# Shaping a minibinder against an Activator of Hsp90 ATPase homologue domain

The target is an Activator of Hsp90 ATPase homologue 1/2-like C-terminal domain-containing protein from Actinomycetota.

Target sequence: MEFGSIEREIYVEATPEVVFEVVSSPEHIRGWWPDEASYELAPGADGVISFGDTSERLTVVDVQPPKVFRFRWTHGPGEVAAAGNSMLVTFELSPSGAGTLLRMTETGFRERGWEAATVEQCYRDHVTGWDHFLPRIAPYAATLRLQP

Starting minibinder: MRRERDRRVIRAIIRLAREERELLAEAGLPEEVYEELIRALRRARTVEELRRVLRRFAERHFLHFVFADLFREIKRH

The predicted pose of the binder on its target:
């Protein structure tokens, strides 16, 4: 079945150090994705991202500045995001010309233990969601380049 | 003041849901369910009722991620 992972790659006209802060920092992730974020940027940290009054648990898995940020997140309150109840998101950054090539991978859909139709719906929701939100990264990163 | 704010938020959310019709279709929402969503949003009288509609549809049709814009729009008001 083809609904096992999502993979996207975008070019951001900013250094890997800046792009890393944009996708990993609770302060800056709010510029393109959740409107609130609270987590320590350290492997194993349990935190929360919020969209209005809805909140999703997030567990930081890997932090390797400026190259890798990996975390798990869920759609529902109450449980720490872990294997089996969440999706795993990996941001990988590499220098490319004057900017950064940012690769996003999300896995874990099949491991949720859901029926195939639910897995497919979740996958479509997330494909559409990432395609809607990832393009906001570059404009936000540009605002940081212009700050004194 | 609360009642006027609620009406503004409800109108803004309905407007955004209409603007995002194609986005929701891409996420797999059938046309008849989209029309049902719009009708339910129109019946809401308070922001709390509006949130309940959004949560119900997100849970039933798995729209948690694509509904993020709608939830964020509520907070903007």
């Amino acid at each position: 079945m083809e609904f096992g992972s999502i993979e996207r790659e975008i070019y951001v006209e900013a250094t890997p150090e800046v792009v890393f802060e944009v996708v990993s920092s609770p302060e800056h992730i709010r510029g393109w994705w959740p409107d609130e974020a609270s987590y320590e940027l350290a492997p194993g940290a349990d935190g929360v991202i919020s969209f209005g009054d809805t909140s999703e648990r997030l567990t930081v898995v890997d932090v390797q500045p400026p190259k890798v940020f990996r975390f798990r997140w869920t759609h529902g309150p109450g449980e720490v995001a872990a294997a089996g109840n969440s999706m795993l998101v990996t941001f990988e950054l590499s220098p490319s010309g004057a900017g950064t090539l940012l690769r996003m991978t999300e896995t874990g859909f099949r491991e949720r233990g859901w029926e195939a139709a639910t897995v497919e719906q979740c996958y479509r929701d997330h494909v559409t969601g990432w395609d809607h939100f990832l393009p906001r990264i570059a404009p936000y990163a540009a605002t940081l380049r212009l700050q004194p | 003041m609360r009642r006027e704010r609620d009406r503004r938020v409800i109108r803004a959310i309905i407007r955004l849901a209409r603007e995002e019709r194609e986005l929701l279709a891409e996420a797999g929402l059938p046309e008849e369910v989209y029309e049902e969503l719009i009708r339910a949003l129109r019946r809401a009288r308070t922001v709390e009722e509006l949130r309940r509609v959004l949560r119900r549809f997100a849970e039933r049709h798995f729209l948690h991620f694509v509904f993020a814009d709608l939830f964020r729009e509520i907070k903007r008001h």

Every structure and every change in binding described here is a computed prediction, not a measurement.

## Around the target's Asp125–Arg136 helix

Step 1. How does predicted affinity change with D69P?

Result: It falls. Asp69, in the binder's helix 4, hydrogen-bonds to the target's His132, rests against Phe133 and forms a salt bridge with Arg136. Proline touches both rings but cannot make the polar links. The binder's helix 1 also loses contacts with the target's Thr128 and His132, so the starting design remains the running best.

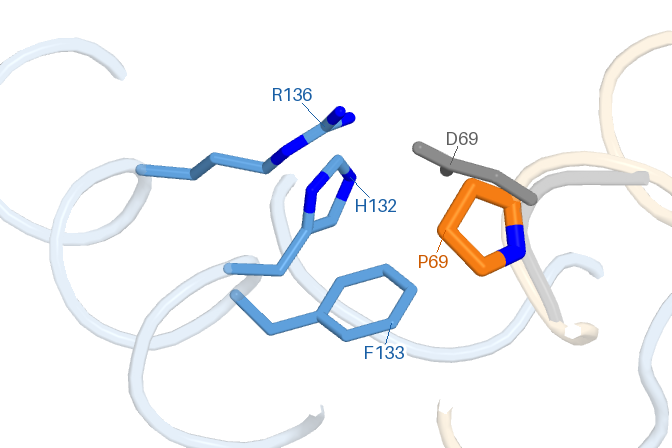
D69P beside the target's His132, Phe133 and Arg136, with the old side chain gray, the new one orange and target residues blue. These views use one predicted model apiece and draw its polar contacts as dashes; a bond that most other predictions lack is treated as absent in the text.

Step 2. What does F65N do to the modelled strength of the complex?

Result: It weakens it greatly, leaving no reliable bound structure. The binder's loop residue Phe65 nestles among the target's Trp33, Trp73, His126, Gly129, Trp130 and Phe133, while its backbone hydrogen-bonds to Asp125. Small, polar asparagine probably cannot fill this aromatic pocket.

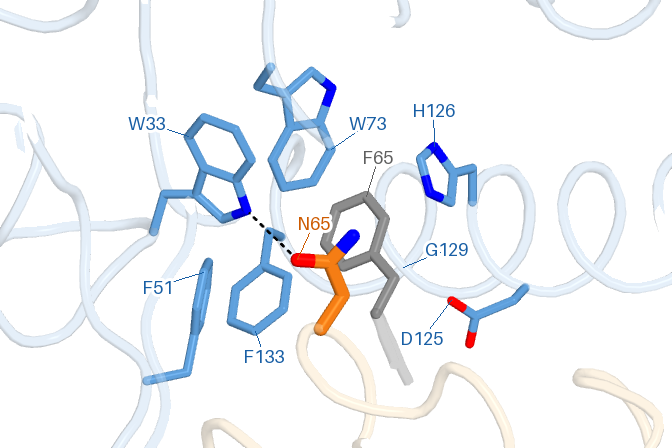
F65N among target residues including Trp33, Trp73, His126 and Phe133.

Step 3. Is F65Y predicted to help engage the target?

Result: No, it is strongly detrimental, and the binder cannot be placed with confidence. Tyrosine keeps the ring but adds a hydroxyl, which needs room and a hydrogen-bonding partner. Together with F65N, this suggests a pocket that is particular about both shape and polarity.

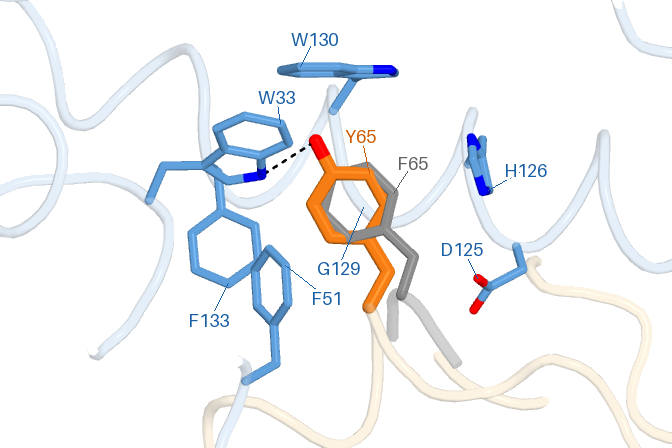
F65Y with target residues including Trp33, His126, Trp130 and Phe133.

Step 4. Which way does A27H move predicted affinity?

Result: Sharply down, with no dependable model of the complex. Ala27, in the binder's helix 1, lies against the target's Thr128 and shares a backbone hydrogen bond with it. So close an approach probably leaves little space for a histidine ring.

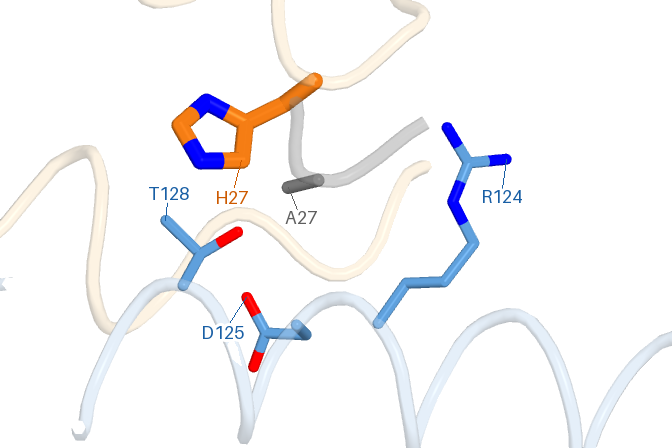
A27H near the target's Arg124, Asp125 and Thr128.

Step 5. What happens to the computed strength of the complex with V66Q?

Result: It drops steeply, and the binding arrangement becomes uncertain. The binder's loop residue Val66 sits against the target's Asp125 and Thr128, with a backbone hydrogen bond to Asp125. Longer, polar glutamine may be a poor fit for a spot suited to a compact, nonpolar group.

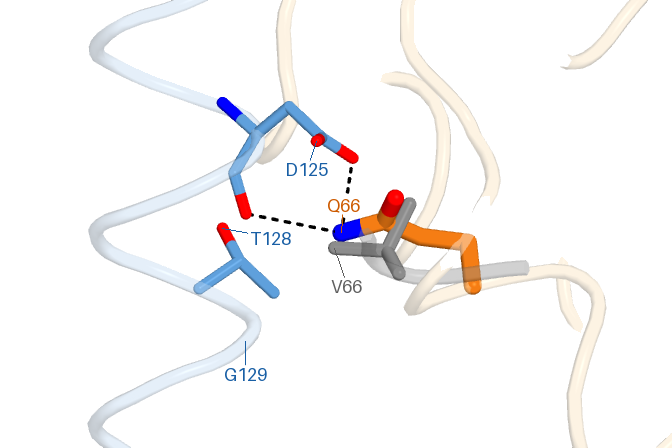
V66Q beside the target's Asp125, Thr128 and Gly129.

Step 6. Can A68G be expected to benefit binding?

Result: Yes, it is beneficial. Ala68, in the binder's helix 4, presses against the target's Phe51 and Phe133, whereas glycine only grazes them. Less contact does not explain a gain, though removing the methyl group may let neighbouring residues settle better. A68G is carried forward in the running best.

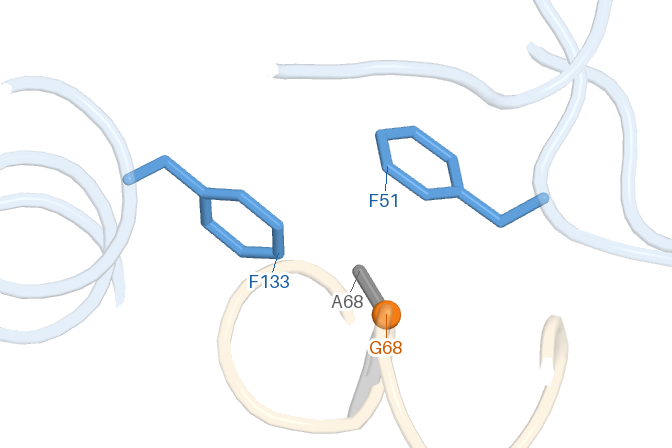
A68G next to the target's Phe51 and Phe133.

## Helix 1 and the loop near Thr128 and His132

Step 7. How does predicted affinity respond to L23V?

Result: It falls a long way. Leu23, in the binder's helix 1, spans the target's Thr128 and His132, but shorter valine reaches only His132. The binder's Val66 also stops resting against the target's Asp125. Leucine's reach seems to help seat helix and loop together.

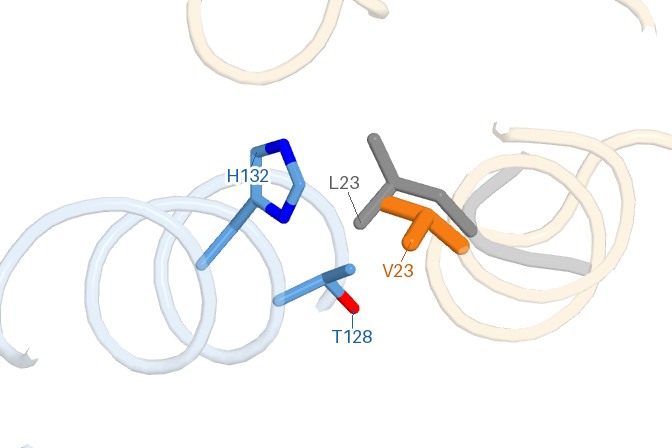
L23V facing the target's Thr128 and His132.

Step 8. What does E20I do to the modelled complex?

Result: It weakens it severely, and no trustworthy bound arrangement emerges. Glu20, in the binder's helix 1, only brushes the target's His132, so the contacts do not account for the loss. Replacing a flexible, charged side chain with a branched, hydrophobic one may disturb the binder itself.

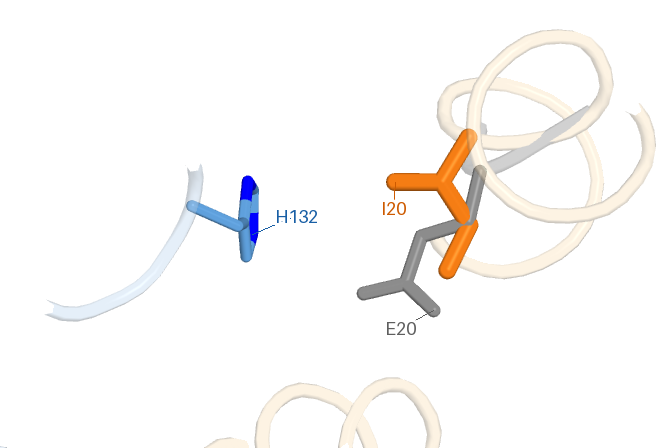
E20I near the target's His132.

Step 9. Is V66A a predicted benefit for target engagement?

Result: No, it is detrimental. Alanine keeps the binder loop's backbone hydrogen bond to the target's Asp125 but gives up valine's side-chain contact with Asp125 and Thr128. With glutamine also faring poorly, the position appears to need nonpolar bulk of about valine's size.

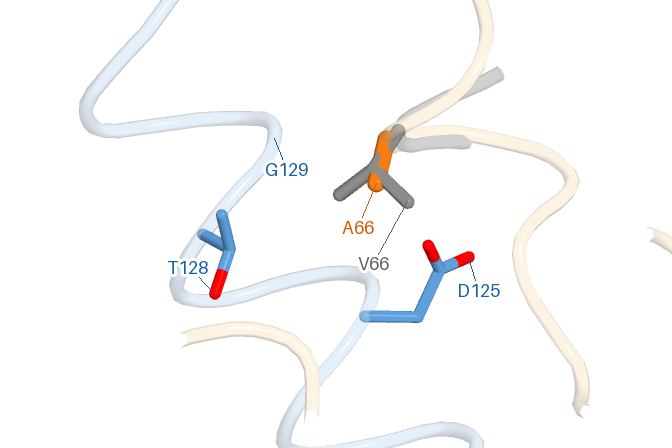
V66A alongside the target's Asp125, Thr128 and Gly129.

## The end of helix 3 and the adjoining loop

Step 10. What change in predicted affinity follows H61Y?

Result: It holds about steady. Neither histidine nor tyrosine at this position in the binder's helix 3 makes lasting contact with the target, which fits the lack of effect. The running best keeps His61.

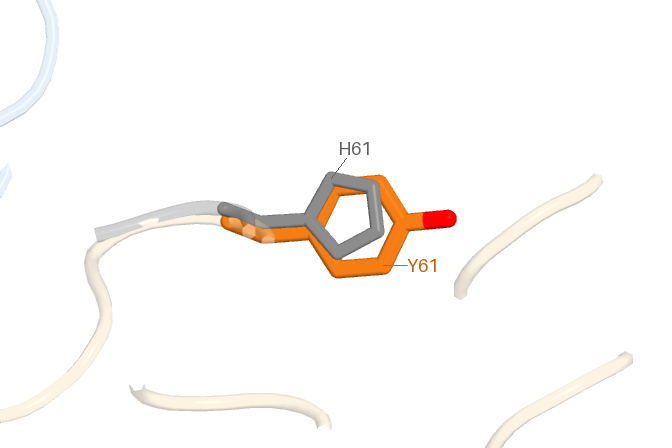
H61Y, with no target residue close enough to be drawn.

Step 11. How does F62H affect the computed strength of the complex?

Result: It weakens it. The binder's loop residue Phe62 spreads across the target's His75, Trp114, Thr118, Gln121, Cys122 and Asp125. Smaller, more polar histidine retains only Thr118 and Gln121. A new backbone hydrogen bond between the binder's Ala27 and the target's Gln121 apparently cannot make up for the uncovered surface.

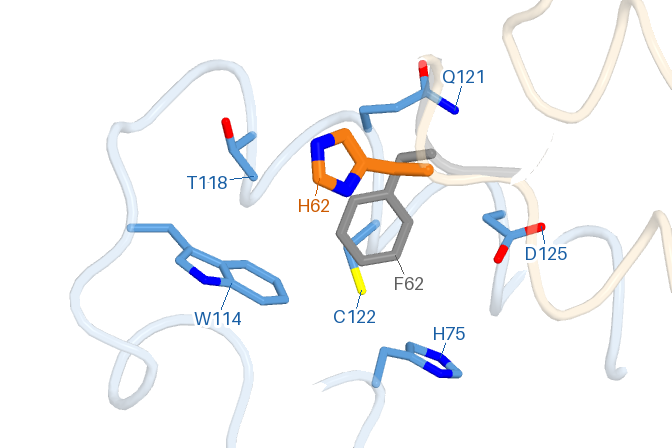
F62H amid the target's His75, Trp114, Thr118, Gln121, Cys122 and Asp125.

Step 12. Is H64N expected to improve binding?

Result: No, it does considerable harm. In the running best, the binder's His64 leans on the target's His75 and makes a backbone hydrogen bond to Asp125. Asparagine merely skims this area, and the binder's Phe62, Phe65 and Val66 all lose their packing against Asp125. Despite new contacts from the binder's Arg55 and Lys75, the loop as a whole seems less well seated.

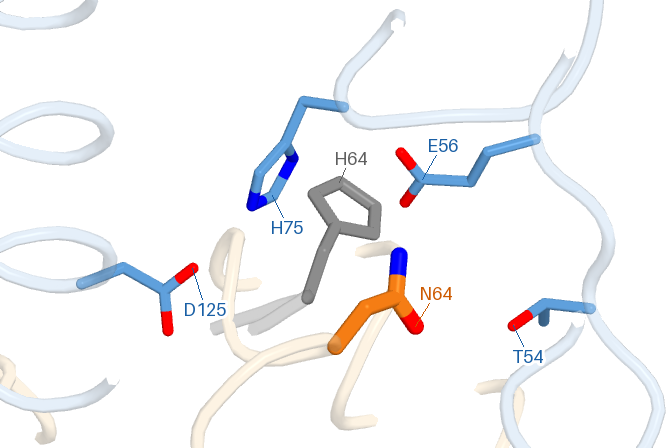
H64N near the target's Thr54, Glu56, His75 and Asp125.

## Helix 4 against the target's strands

Step 13. Where does R72K take predicted affinity?

Result: It rises. Arg72, in the binder's helix 4, hydrogen-bonds to the backbone of the target's Trp33 and lies against Asp35. Lysine does both and adds contact with Pro34 and Phe51, although the binder's Arg51 loses its packing against the target's Asp53. Either side chain puts a positive charge near the target's Arg136, so the gain probably comes from the slimmer lysine's fit. R72K joins A68G in the running best.

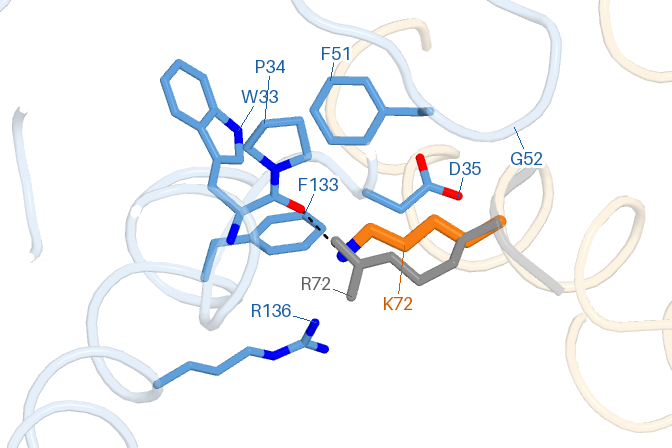
R72K among target residues including Trp33, Pro34, Asp35, Phe51 and Arg136.

Step 14. What does F71V do to the predicted strength of the complex?

Result: It weakens it substantially. Phe71, in the binder's helix 4, covers the target's Phe51 and Thr54, while valine touches Phe51 and Gly52. Some contacts appear elsewhere, but the binder's Lys72 leaves the target's Pro34, and the binder's Phe62 and Val66 lose packing against Asp125. The large ring may set the angle at which the binder sits.

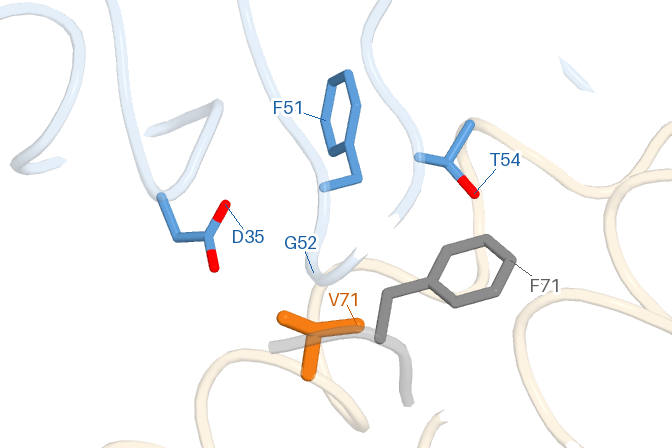
F71V by the target's Asp35, Phe51, Gly52 and Thr54.

## Helix 1 and the loop at the interface's edge

Step 15. Can L24A be regarded as a predicted benefit?

Result: No, it is very detrimental, leaving the bound structure in doubt. Leu24, in the binder's helix 1, has no consistent contact with the target, so the interface offers no direct explanation. Its bulk may support the binder's own fold.

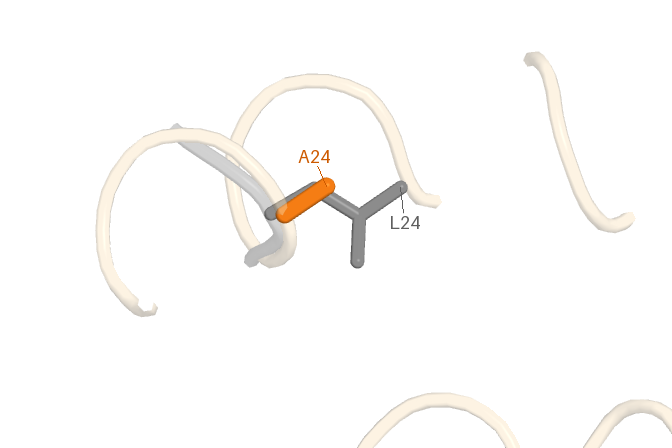
L24A, with no target residue near enough to show.

Step 16. How does predicted affinity change with E20V?

Result: It falls sharply, and the complex cannot be modelled reliably. As with E20I, the faint contact between the binder's Glu20 and the target's His132 explains little. Both replacements remove a charge and branch close to the backbone, and either feature could unsettle helix 1.

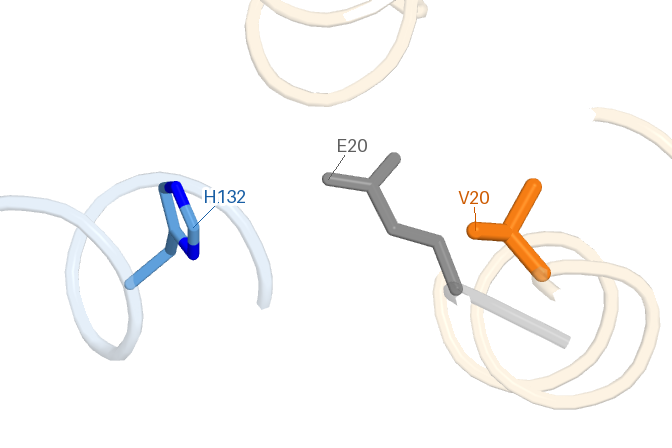
E20V near the target's His132.

Step 17. What does L63A do to the modelled strength of the complex?

Result: It weakens it greatly. Leucine and alanine at this binder loop position both only graze the target's Asp125, but the neighbours shift. The binder's Phe62 loses contact with Asp125, and His64 loses both its contact with the target's His75 and its backbone hydrogen bond to Asp125. The binder's His61 gains a backbone hydrogen bond to the target's Gln121. Leu63 probably braces the loop's shape.

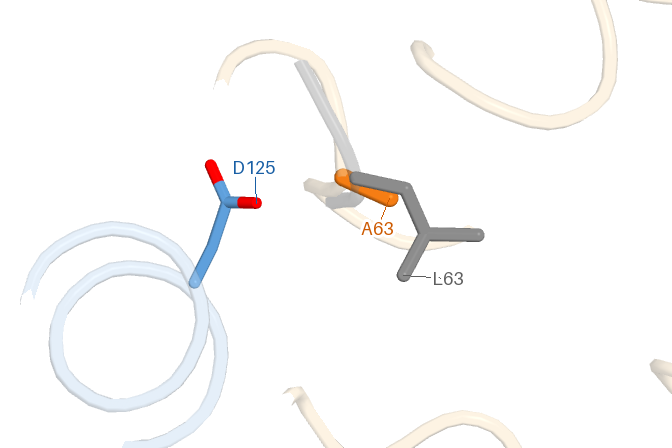
L63A beside the target's Asp125.

## The whole interface

The best design overall is A68G/R72K. Its predicted binding is far better than the starting design's, and its interface is modelled with confidence.

Final sequence: MRRERDRRVIRAIIRLAREERELLAEAGLPEEVYEELIRALRRARTVEELRRVLRRFAERHFLHFVFGDLFKEIKRH

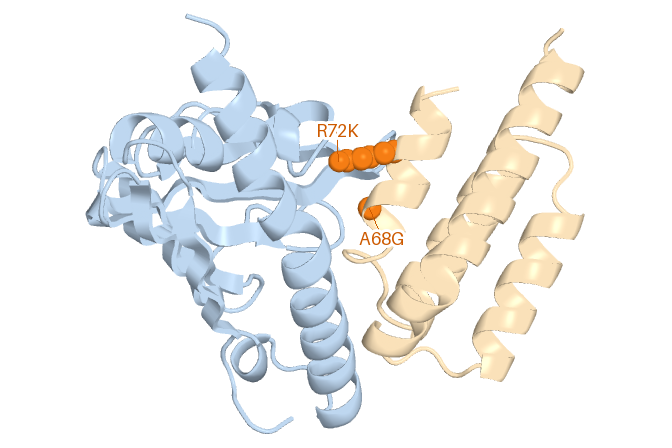
The final complex, with the target pale blue, the binder pale orange and the side chains that differ from the start shown as orange spheres.

The predictions favor a binder built around the loop from Phe62 to Val66. Phe65 fills the target's aromatic pocket, Phe62 covers the patch around Trp114, and His64 meets His75. Compact, nonpolar Val66 lies against the target's Asp125, which the loop holds through backbone hydrogen bonds.

In the binder's helix 4, they favor glycine at 68, a large ring at 71 against the target's Phe51, acidic Asp69 facing the target's Arg136, and lysine at 72 reaching the backbone of the target's Trp33. In helix 1, they favor Leu23's reach and Ala27's small size beside the target's Thr128.

They argue against polar replacements at binder positions 62, 65 and 66, proline at 69, bulk at 27, and smaller side chains at 23, 64, 66 and 71. They also favor keeping Glu20, Leu24 and Leu63, which have little or no contact with the target yet prove costly to replace.